Mutating a nanobody against a DNA polymerase sliding clamp

The target was the DNA polymerase sliding clamp from Thermoprotei, possibly a single domain of it: MTVKCEAYLVEEALQSIKNALLKYLQASCKRVLAMVRLTGQRRVRIDFYGLYNYYEGTESFPRFIDAYSYAVQCTSLDTVSQVLGGVVSEGGESGYQLVLSIERFEDVCREVSIQSEEQS

The starting nanobody, numbered sequentially along its chain, was: QVQLVESGGGLVQAGGSLRLSCAASGRTFSINAMGWFRQAPGKEREIVGAINLLLDSAYYADSVRGRVTISRDYAQNTVYLQMNSLKPEDTAVYYCAAATRARSSLLFREGFYDYWGQGTQVTVSS

Backbone model:
């Protein structure tokens, strides 16, 4: 069965998974940074299960994995990775994880915190 | 390696509108910010606006306040500059630029950007 790729649905899918990541970061960055510093890790791995809790479903894509699968099929893994700001790879409990260097993760977290402060 | 290609420039009458595009290719997963700059003949290159691609937040120079909008197409790795109510003083070569870091406080600084397009000419006739 061929998935019908519509431009507006592709944008909706990409936006919704990006939004889940941003909410996860807003809630979790300080905790994750503290743990990575204690362990000395050089990579940060975010299991997709962590993103599922921050996903606000859409009419077309009730679950994070629905939006993710549609986006990958209708574009590419490289496109989805670029939108999420890291490398999507197989692994973890969900079967998928987002991987960033600690340096990139720190930069992303700084910007999320700075934007929150500026908007308040 | 990232390549940036601007398009959409041209001749337009004062009061008109134009949409510029900046398409990125190569290692685009490393790009977290994009900016639009312009340079009129005999003048210094200046910021028009920029976007933090991680946060989808856009920022604009006062000289174009209310007349431009930056948007993006996730699937095509493309950022747009919609310009409305164009004036002859908007005549310039418009450049897009990209940076590997998403730092909102530095988006207006030329030195923040790692990659630059070759530019597209916008000419606004009176």
């Amino acid at each position: 069965m061929t998935v019908k790729c519509e431009a507006y649905l592709v944008e909706e899918a990409l936006q919704s998974i990006k939004n889940a990541l941003l909410k996860y970061l807003q809630a979790s960055c300080k905790r994750v940074l503290a743990m990575v510093r204690l362990t000395g890790q050089r990579r940060v791995r975010i299991d997709f299960y962590g993103l599922y809790n921050y996903y606000e479903g859409t009419e077309s894509f009730p679950r994070f994995i629905d939006a993710y699968s549609y986006a990958v099929q209708c574009t590419s893994l490289d496109t989805v990775s670029q939108v999420l700001g890291g490398v999507v790879s197989e692994g973890g409990e969900s079967g998928y994880q987002l991987v960033l260097s600690i340096e990139r993760f720190e930069d992303v977290c700084r910007e999320v915190s700075i934007q929150s402060e500026e908007q308040s | 390696q990232v390549q940036l290609v601007e398009s959409g420039g041209g001749l337009v009458q004062a009061g008109g509108s134009l949409r510029l595009s900046c398409a990125a290719s190569g290692r685009t997963f490393s790009i977290n910010a994009m900016g639009w700059f312009r340079q009129a003949p005999g003048k210094e290159r200046e910021i028009v606006g920029a976007i933090n691609l991680l946060l989808d937040s856009a920022y604009y120079a006062d000289s174009v306040r209310g007349r431009v909008t930056i948007s993006r197409d996730y699937a095509q790795n493309t950022v747009y500059l919609q310009m409305n109510s164009l004036k002859p003083e908007d005549t310039a070569v418009y450049y897009c630029a990209a940076a590997t870091r998403a730092r909102s406080s530095l988006l207006f600084r030329e030195g923040f950007y790692d990659y630059w397009g070759q530019g597209t000419q916008v000419t606004v006739s009176s």

All structures and effects on binding described here were computed, not measured.

Trial 1 introduced N32Y in CDR1 and N52L, L54K and L55V in CDR2. Relative to the template (the best design so far, here the starting nanobody), this variant was predicted to bind worse. Neither could be placed reliably on the target, so contacts offered no explanation.

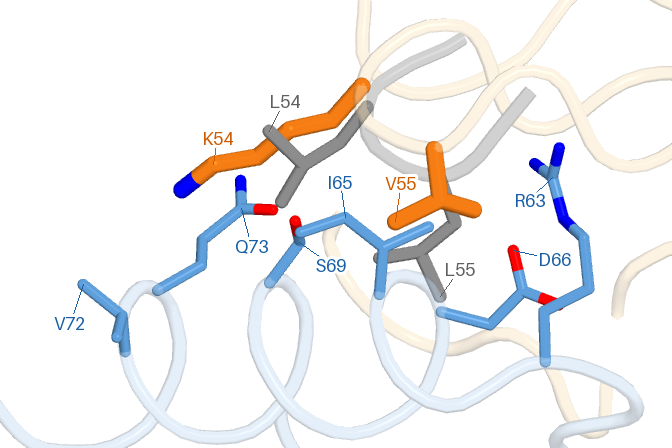
L55V and L54K near target Arg63, Ile65 and Asp66, with the old binder laid onto the new pose, old side chains in gray, new ones in orange and target residues in blue. Here and below, any dashes link polar atoms that lie close in one sampled model; the text goes by what most predictions agree on, which may be fewer bonds.

Trial 2 combined S30D in CDR1, L54M and L55Q in CDR2, and R103P in CDR3. For this variant, predicted binding deteriorated. The mutations made the loops more negative and position 55 polar, but the binding mode remained uncertain, and the template was kept.

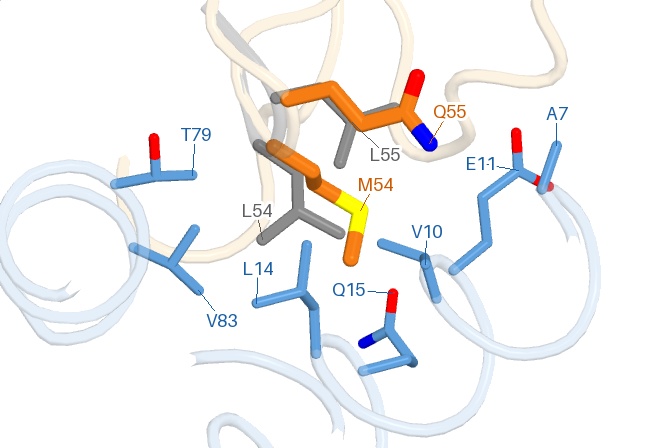
L54M and L55Q near target Glu11, Leu14 and Val83, with the old binder laid onto the new pose.

In trial 3, given M34V, L53W, S57V and R103L, predicted binding stayed about level. Adding hydrophobic surface to CDR2 and CDR3 did not settle the nanobody on a site, and the mutations were dropped.

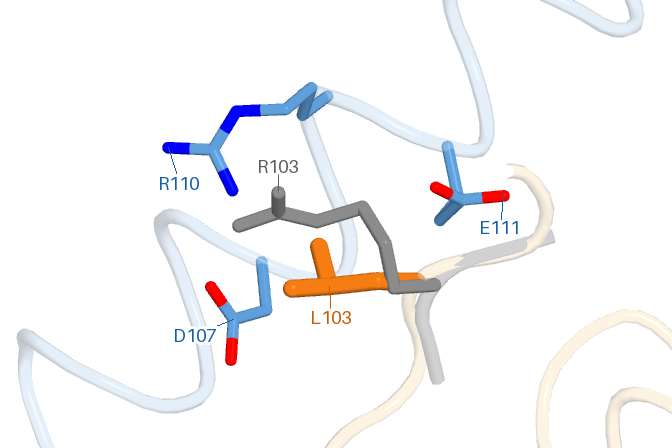
R103L with target Asp107, Arg110 and Glu111.

Trial 4 made T28L, L54D, L55K and D56K. Compared with the template, the variant was expected to bind worse. Two adjacent CDR2 leucines had become charged and the next residue had reversed its charge, though no dependable pose showed which change mattered.

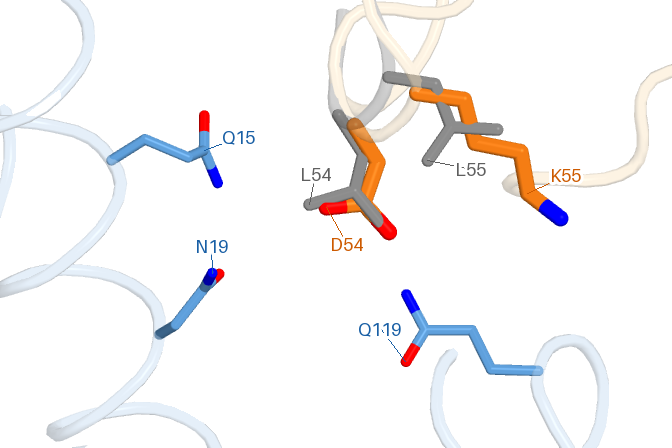
L54D and L55K near target Gln15, Asn19 and Gln119, with the old binder laid onto the new pose.

For the F29M, L53F, S57G and S104K variant of trial 5, modelled binding declined. These mutations spanned all three CDRs and left the nanobody's position unresolved, so the loss could not be traced to any contact.

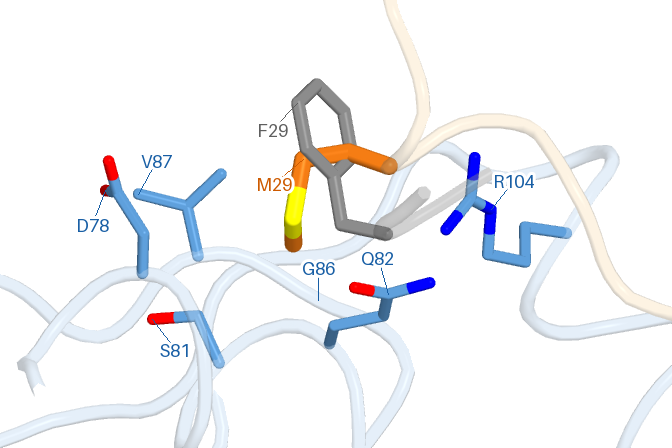
F29M with target Asp78, Ser81, Gln82 and Arg104.

In trial 6, with N52W alone, predicted binding dropped. A small polar CDR2 side chain had given way to a bulky aromatic one, but neither design had a pose firm enough to show why this hurt.

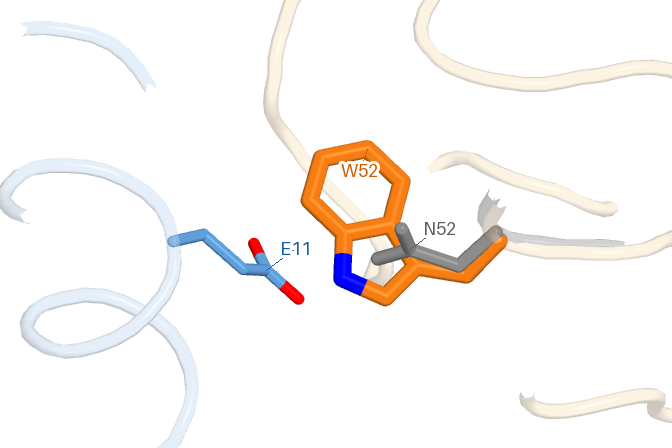
N52W near target Glu11, with the old binder laid onto the new pose.

Trial 7 paired L53N with R101A, and the variant was predicted to bind about as well as the template. Removing a hydrophobic side chain from CDR2 and a positive charge from CDR3 yielded no clear interface. The starting nanobody remained the template.

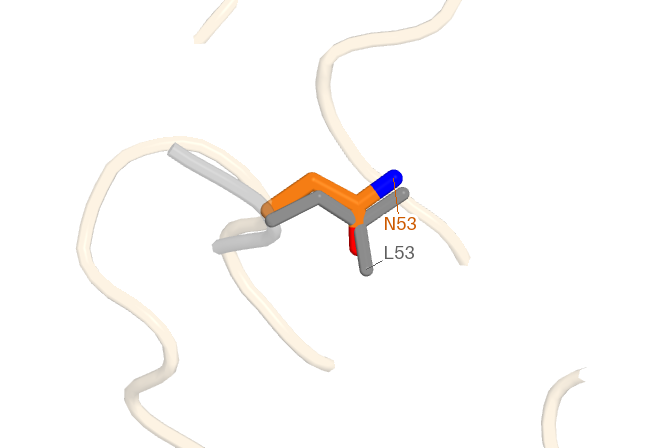
L53N, with no target residue close enough to be drawn.

For the L55I variant of trial 8, predicted binding improved greatly, and it became the template. A defined pose emerged, with the binder's Ile55 packed against Glu111, Val112 and Gln115 on a target helix. Nearby in CDR2, Leu54 lay against target Arg104, Asp107 and Val108, while Asp56 formed a salt bridge with target Lys18. Isoleucine is the same size as leucine but branches closer to the backbone, so the gain probably came from shape or from a stiffer loop.

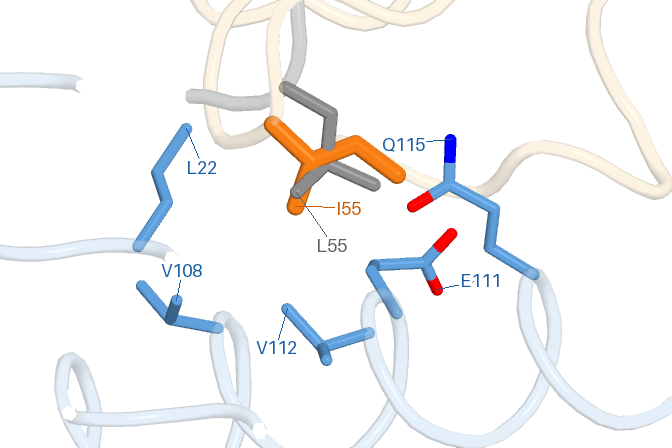
L55I with target Leu22, Val108, Glu111, Val112 and Gln115.

In trial 9, given L53F, L54Y, D56F and R103Y, computed binding fell sharply. In the template, the backbone of Leu53 had hydrogen-bonded to target Lys18, and Arg103 had rested against the like-charged target Arg110. With four new aromatic rings, no reliable pose remained. Crowding at position 54 and loss of the Asp56 salt bridge were plausible causes, but neither was isolated.

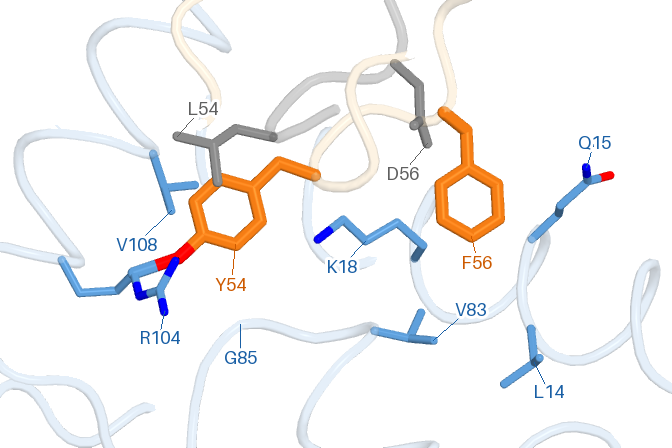
L54Y and D56F with target Leu14, Lys18, Arg104 and Val108.

Trial 10 made F29Y, I55V, D56W and R103Q. Relative to the template, this variant was predicted to bind far worse, and it adopted a different pose. The binder's Phe29 had only grazed target Gln82, whereas Tyr29 packed against target Lys18, Leu22 and Val108 and made hydrogen bonds. However, Val55 left the patch around target Val112, Trp56 lost the salt bridge, and Gln103 merely brushed target Glu11. One well-placed aromatic apparently could not replace the CDR2 contacts.

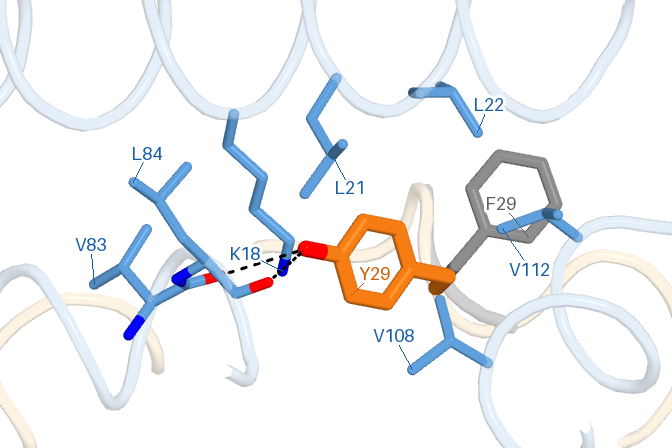
F29Y with target Lys18, Leu22, Leu84 and Val108, with the old binder laid onto the new pose.

For the I31V variant of trial 11, predicted binding was essentially unchanged. Neither side chain at this CDR1 position made lasting contact with the target, which probably explained why removing a methyl group mattered little. Ile31 was retained.

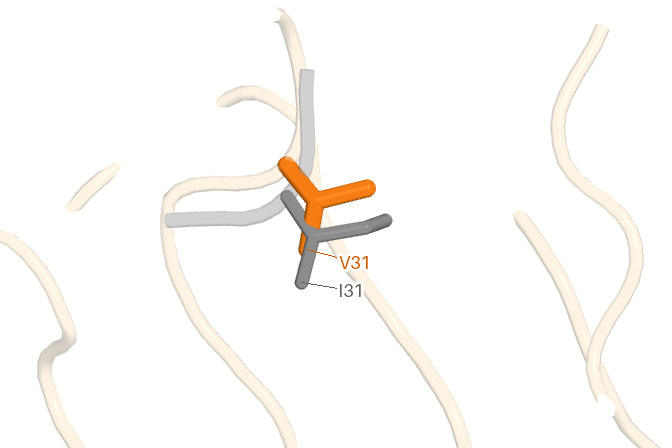
I31V, with no target residue close enough to be drawn.

In trial 12, with T28N, F29T and M34V in CDR1 and E110P in CDR3, predicted binding rose, and all four were carried forward. The binder's Thr29 packed against target Gln82, which Phe29 had only skimmed, and Asn28 came into light contact with it too. Small polar residues may have suited this glutamine better. Positions 34 and 110 stayed off the interface but could have affected loop shape, so no single mutation could be credited.

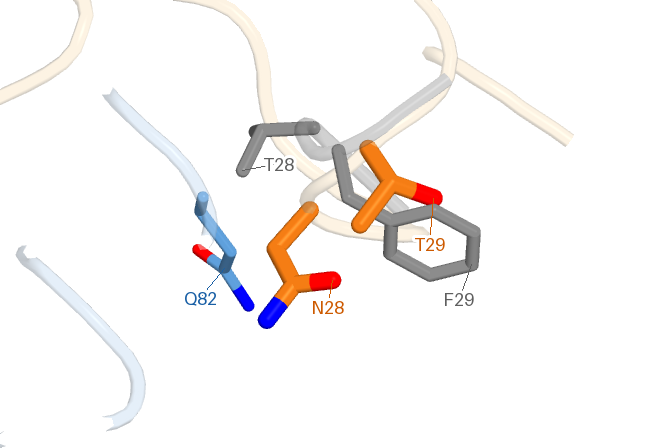
F29T and T28N with target Gln82.

Trial 13 introduced N28Q, L53H, I55G and S57N. The variant was expected to bind far worse than the template, and it had no trustworthy pose. Positions 28 and 57 had made only glancing contacts, and position 53 had bonded through its backbone. The likeliest cause, though untested alone, was Gly55, which loosened the loop and left no side chain to cover target Val112.

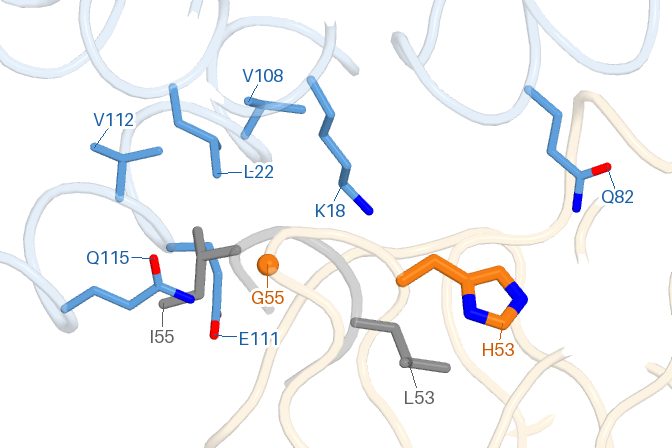
I55G and L53H with target Lys18, Glu111, Val112 and Gln115.

For the D56S and Y59R variant of trial 14, modelled binding deteriorated severely. The binder's Ser56, short and uncharged, lost the salt bridge to target Lys18, and the Leu53 backbone lost its hydrogen bond to the same lysine. Tyr59 had only brushed target Glu118, and Arg59 found no steady partner. This pointed to the aspartate as the greater loss, although the two mutations were not separated.

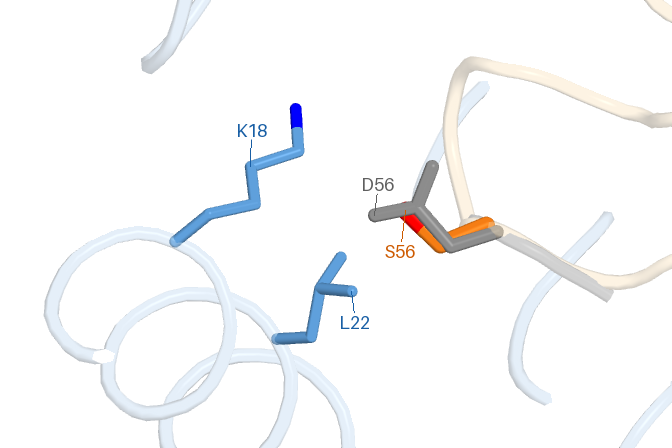
D56S with target Lys18 and Leu22.

In trial 15, given the reversion I55L, predicted binding dropped steeply. The binder's Leu55 still packed against target Glu111, Val112 and Gln115, but its neighbors suffered: Leu54 no longer packed on target Asp107, nor Asp56 on target Lys18. Together with trial 8, this suggested that isoleucine helped seat the whole loop. Two side chains can touch the same residues and still position their surroundings differently.

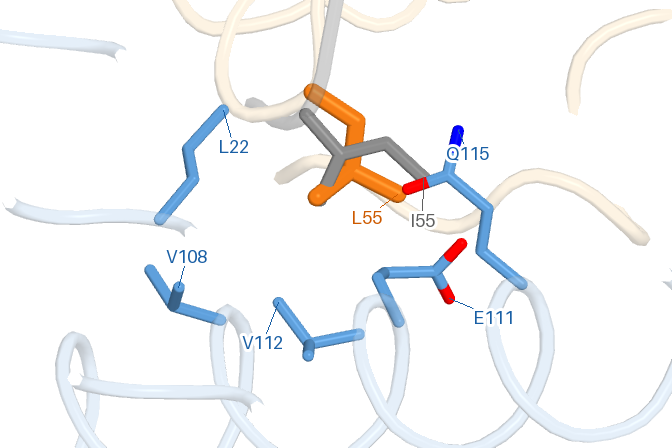
I55L with target Val108, Glu111, Val112 and Gln115.

Trial 16 made L106A and F112N in CDR3. Relative to the template, the variant was predicted to bind better, and it replaced the template. Neither position steadily touched the target before or after. Elsewhere, the binder's Asn32 gained a hydrogen bond to target Arg104, and its Arg101 formed a salt bridge with target Asp107 while approaching the like-charged target Arg110. Thr29 lost its packing on target Gln82. Trimming two large hydrophobic residues may have let CDR3 settle differently, an indirect effect attributable only to the pair.

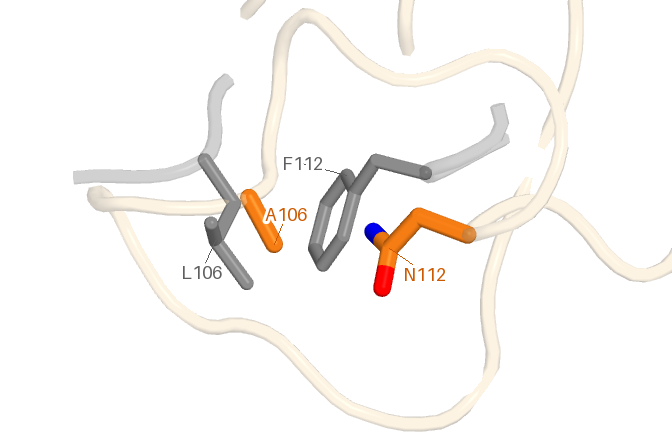
L106A and F112N, with no target residue close enough to be drawn.

For the N52H variant of trial 17, predicted binding worsened greatly. The binder's Asn52 had hydrogen-bonded to target Glu111, whereas His52 only packed against it. The bond from Asn32 to target Arg104 also disappeared, as did the packing of Leu54 on target Arg104 and Asp107. The larger ring probably displaced the loop, in keeping with the loss predicted for tryptophan in trial 6.

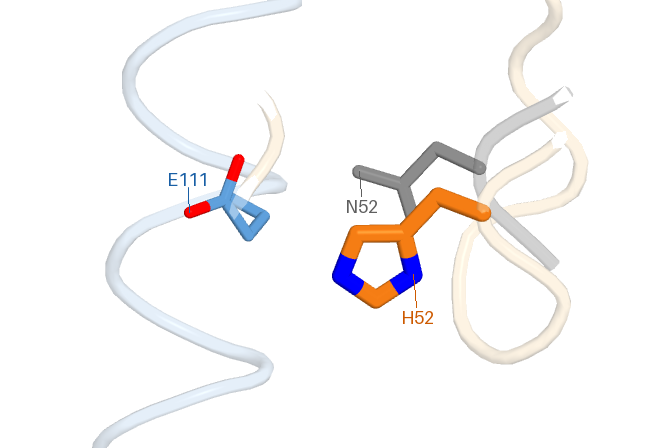
N52H with target Glu111.

In trial 18, with L54Q, computed binding fell a long way. The binder's Leu54 had packed on target Arg104, Asp107 and Val108, but Gln54 reached only Val108, and Asn32 lost its bond to target Arg104. Despite the surrounding charges, this spot seemed to prefer a hydrophobic residue, which could cover the valine and the carbon portions of the charged side chains.

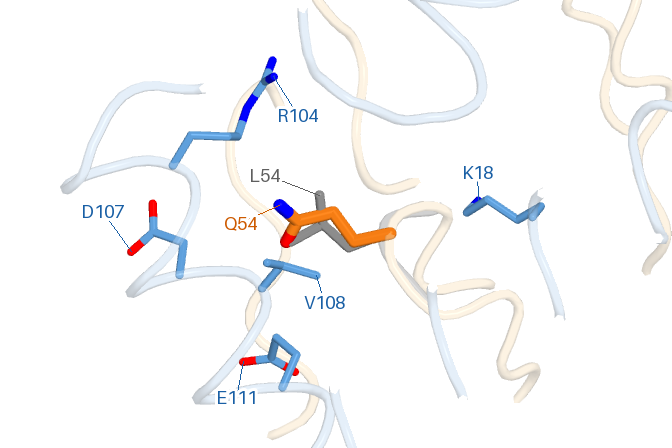
L54Q with target Arg104, Asp107 and Val108.

The best design was therefore that of trial 16, carrying T28N, F29T, M34V, L55I, L106A, E110P and F112N. It had a confidently modelled interface and was predicted to bind far better than the starting nanobody: QVQLVESGGGLVQAGGSLRLSCAASGRNTSINAVGWFRQAPGKEREIVGAINLLIDSAYYADSVRGRVTISRDYAQNTVYLQMNSLKPEDTAVYYCAAATRARSSALFRPGNYDYWGQGTQVTVSS

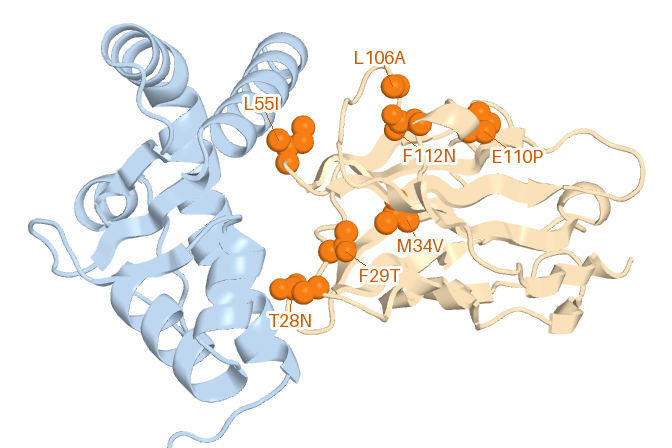
The whole final complex, with the target in pale blue, the binder in pale orange and side chains that differ from the start as orange spheres.

On this helical face of the target, the predictions favored an interface built around CDR2. They called for isoleucine at binder position 55 against target Glu111, Val112 and Gln115, leucine at 54 over target Arg104, Asp107 and Val108, and a compact asparagine at 52 bonding to target Glu111. Single mutations supported each of these. Aspartate at 56 also appeared important, holding target Lys18 together with the backbone of position 53, although it was only changed alongside other residues.

Around that core, the model placed polar partners: the binder's Asn32 with target Arg104, Arg101 with target Asp107, and Ser104 with target Glu111. In the framework, Tyr74 packed against target Glu11, Leu14, Gln15 and Val83, though it was never varied. Some like-charge pairs were tolerated, including the binder's Arg103 near target Arg110, and smaller residues at binder positions 106 and 112 were favored as a pair.

The predictions disfavored bulky rings at 52, polar glutamine at 54, even the near-identical leucine at 55, and variants that gave up the negative charge at 56 or filled CDR2 with aromatics.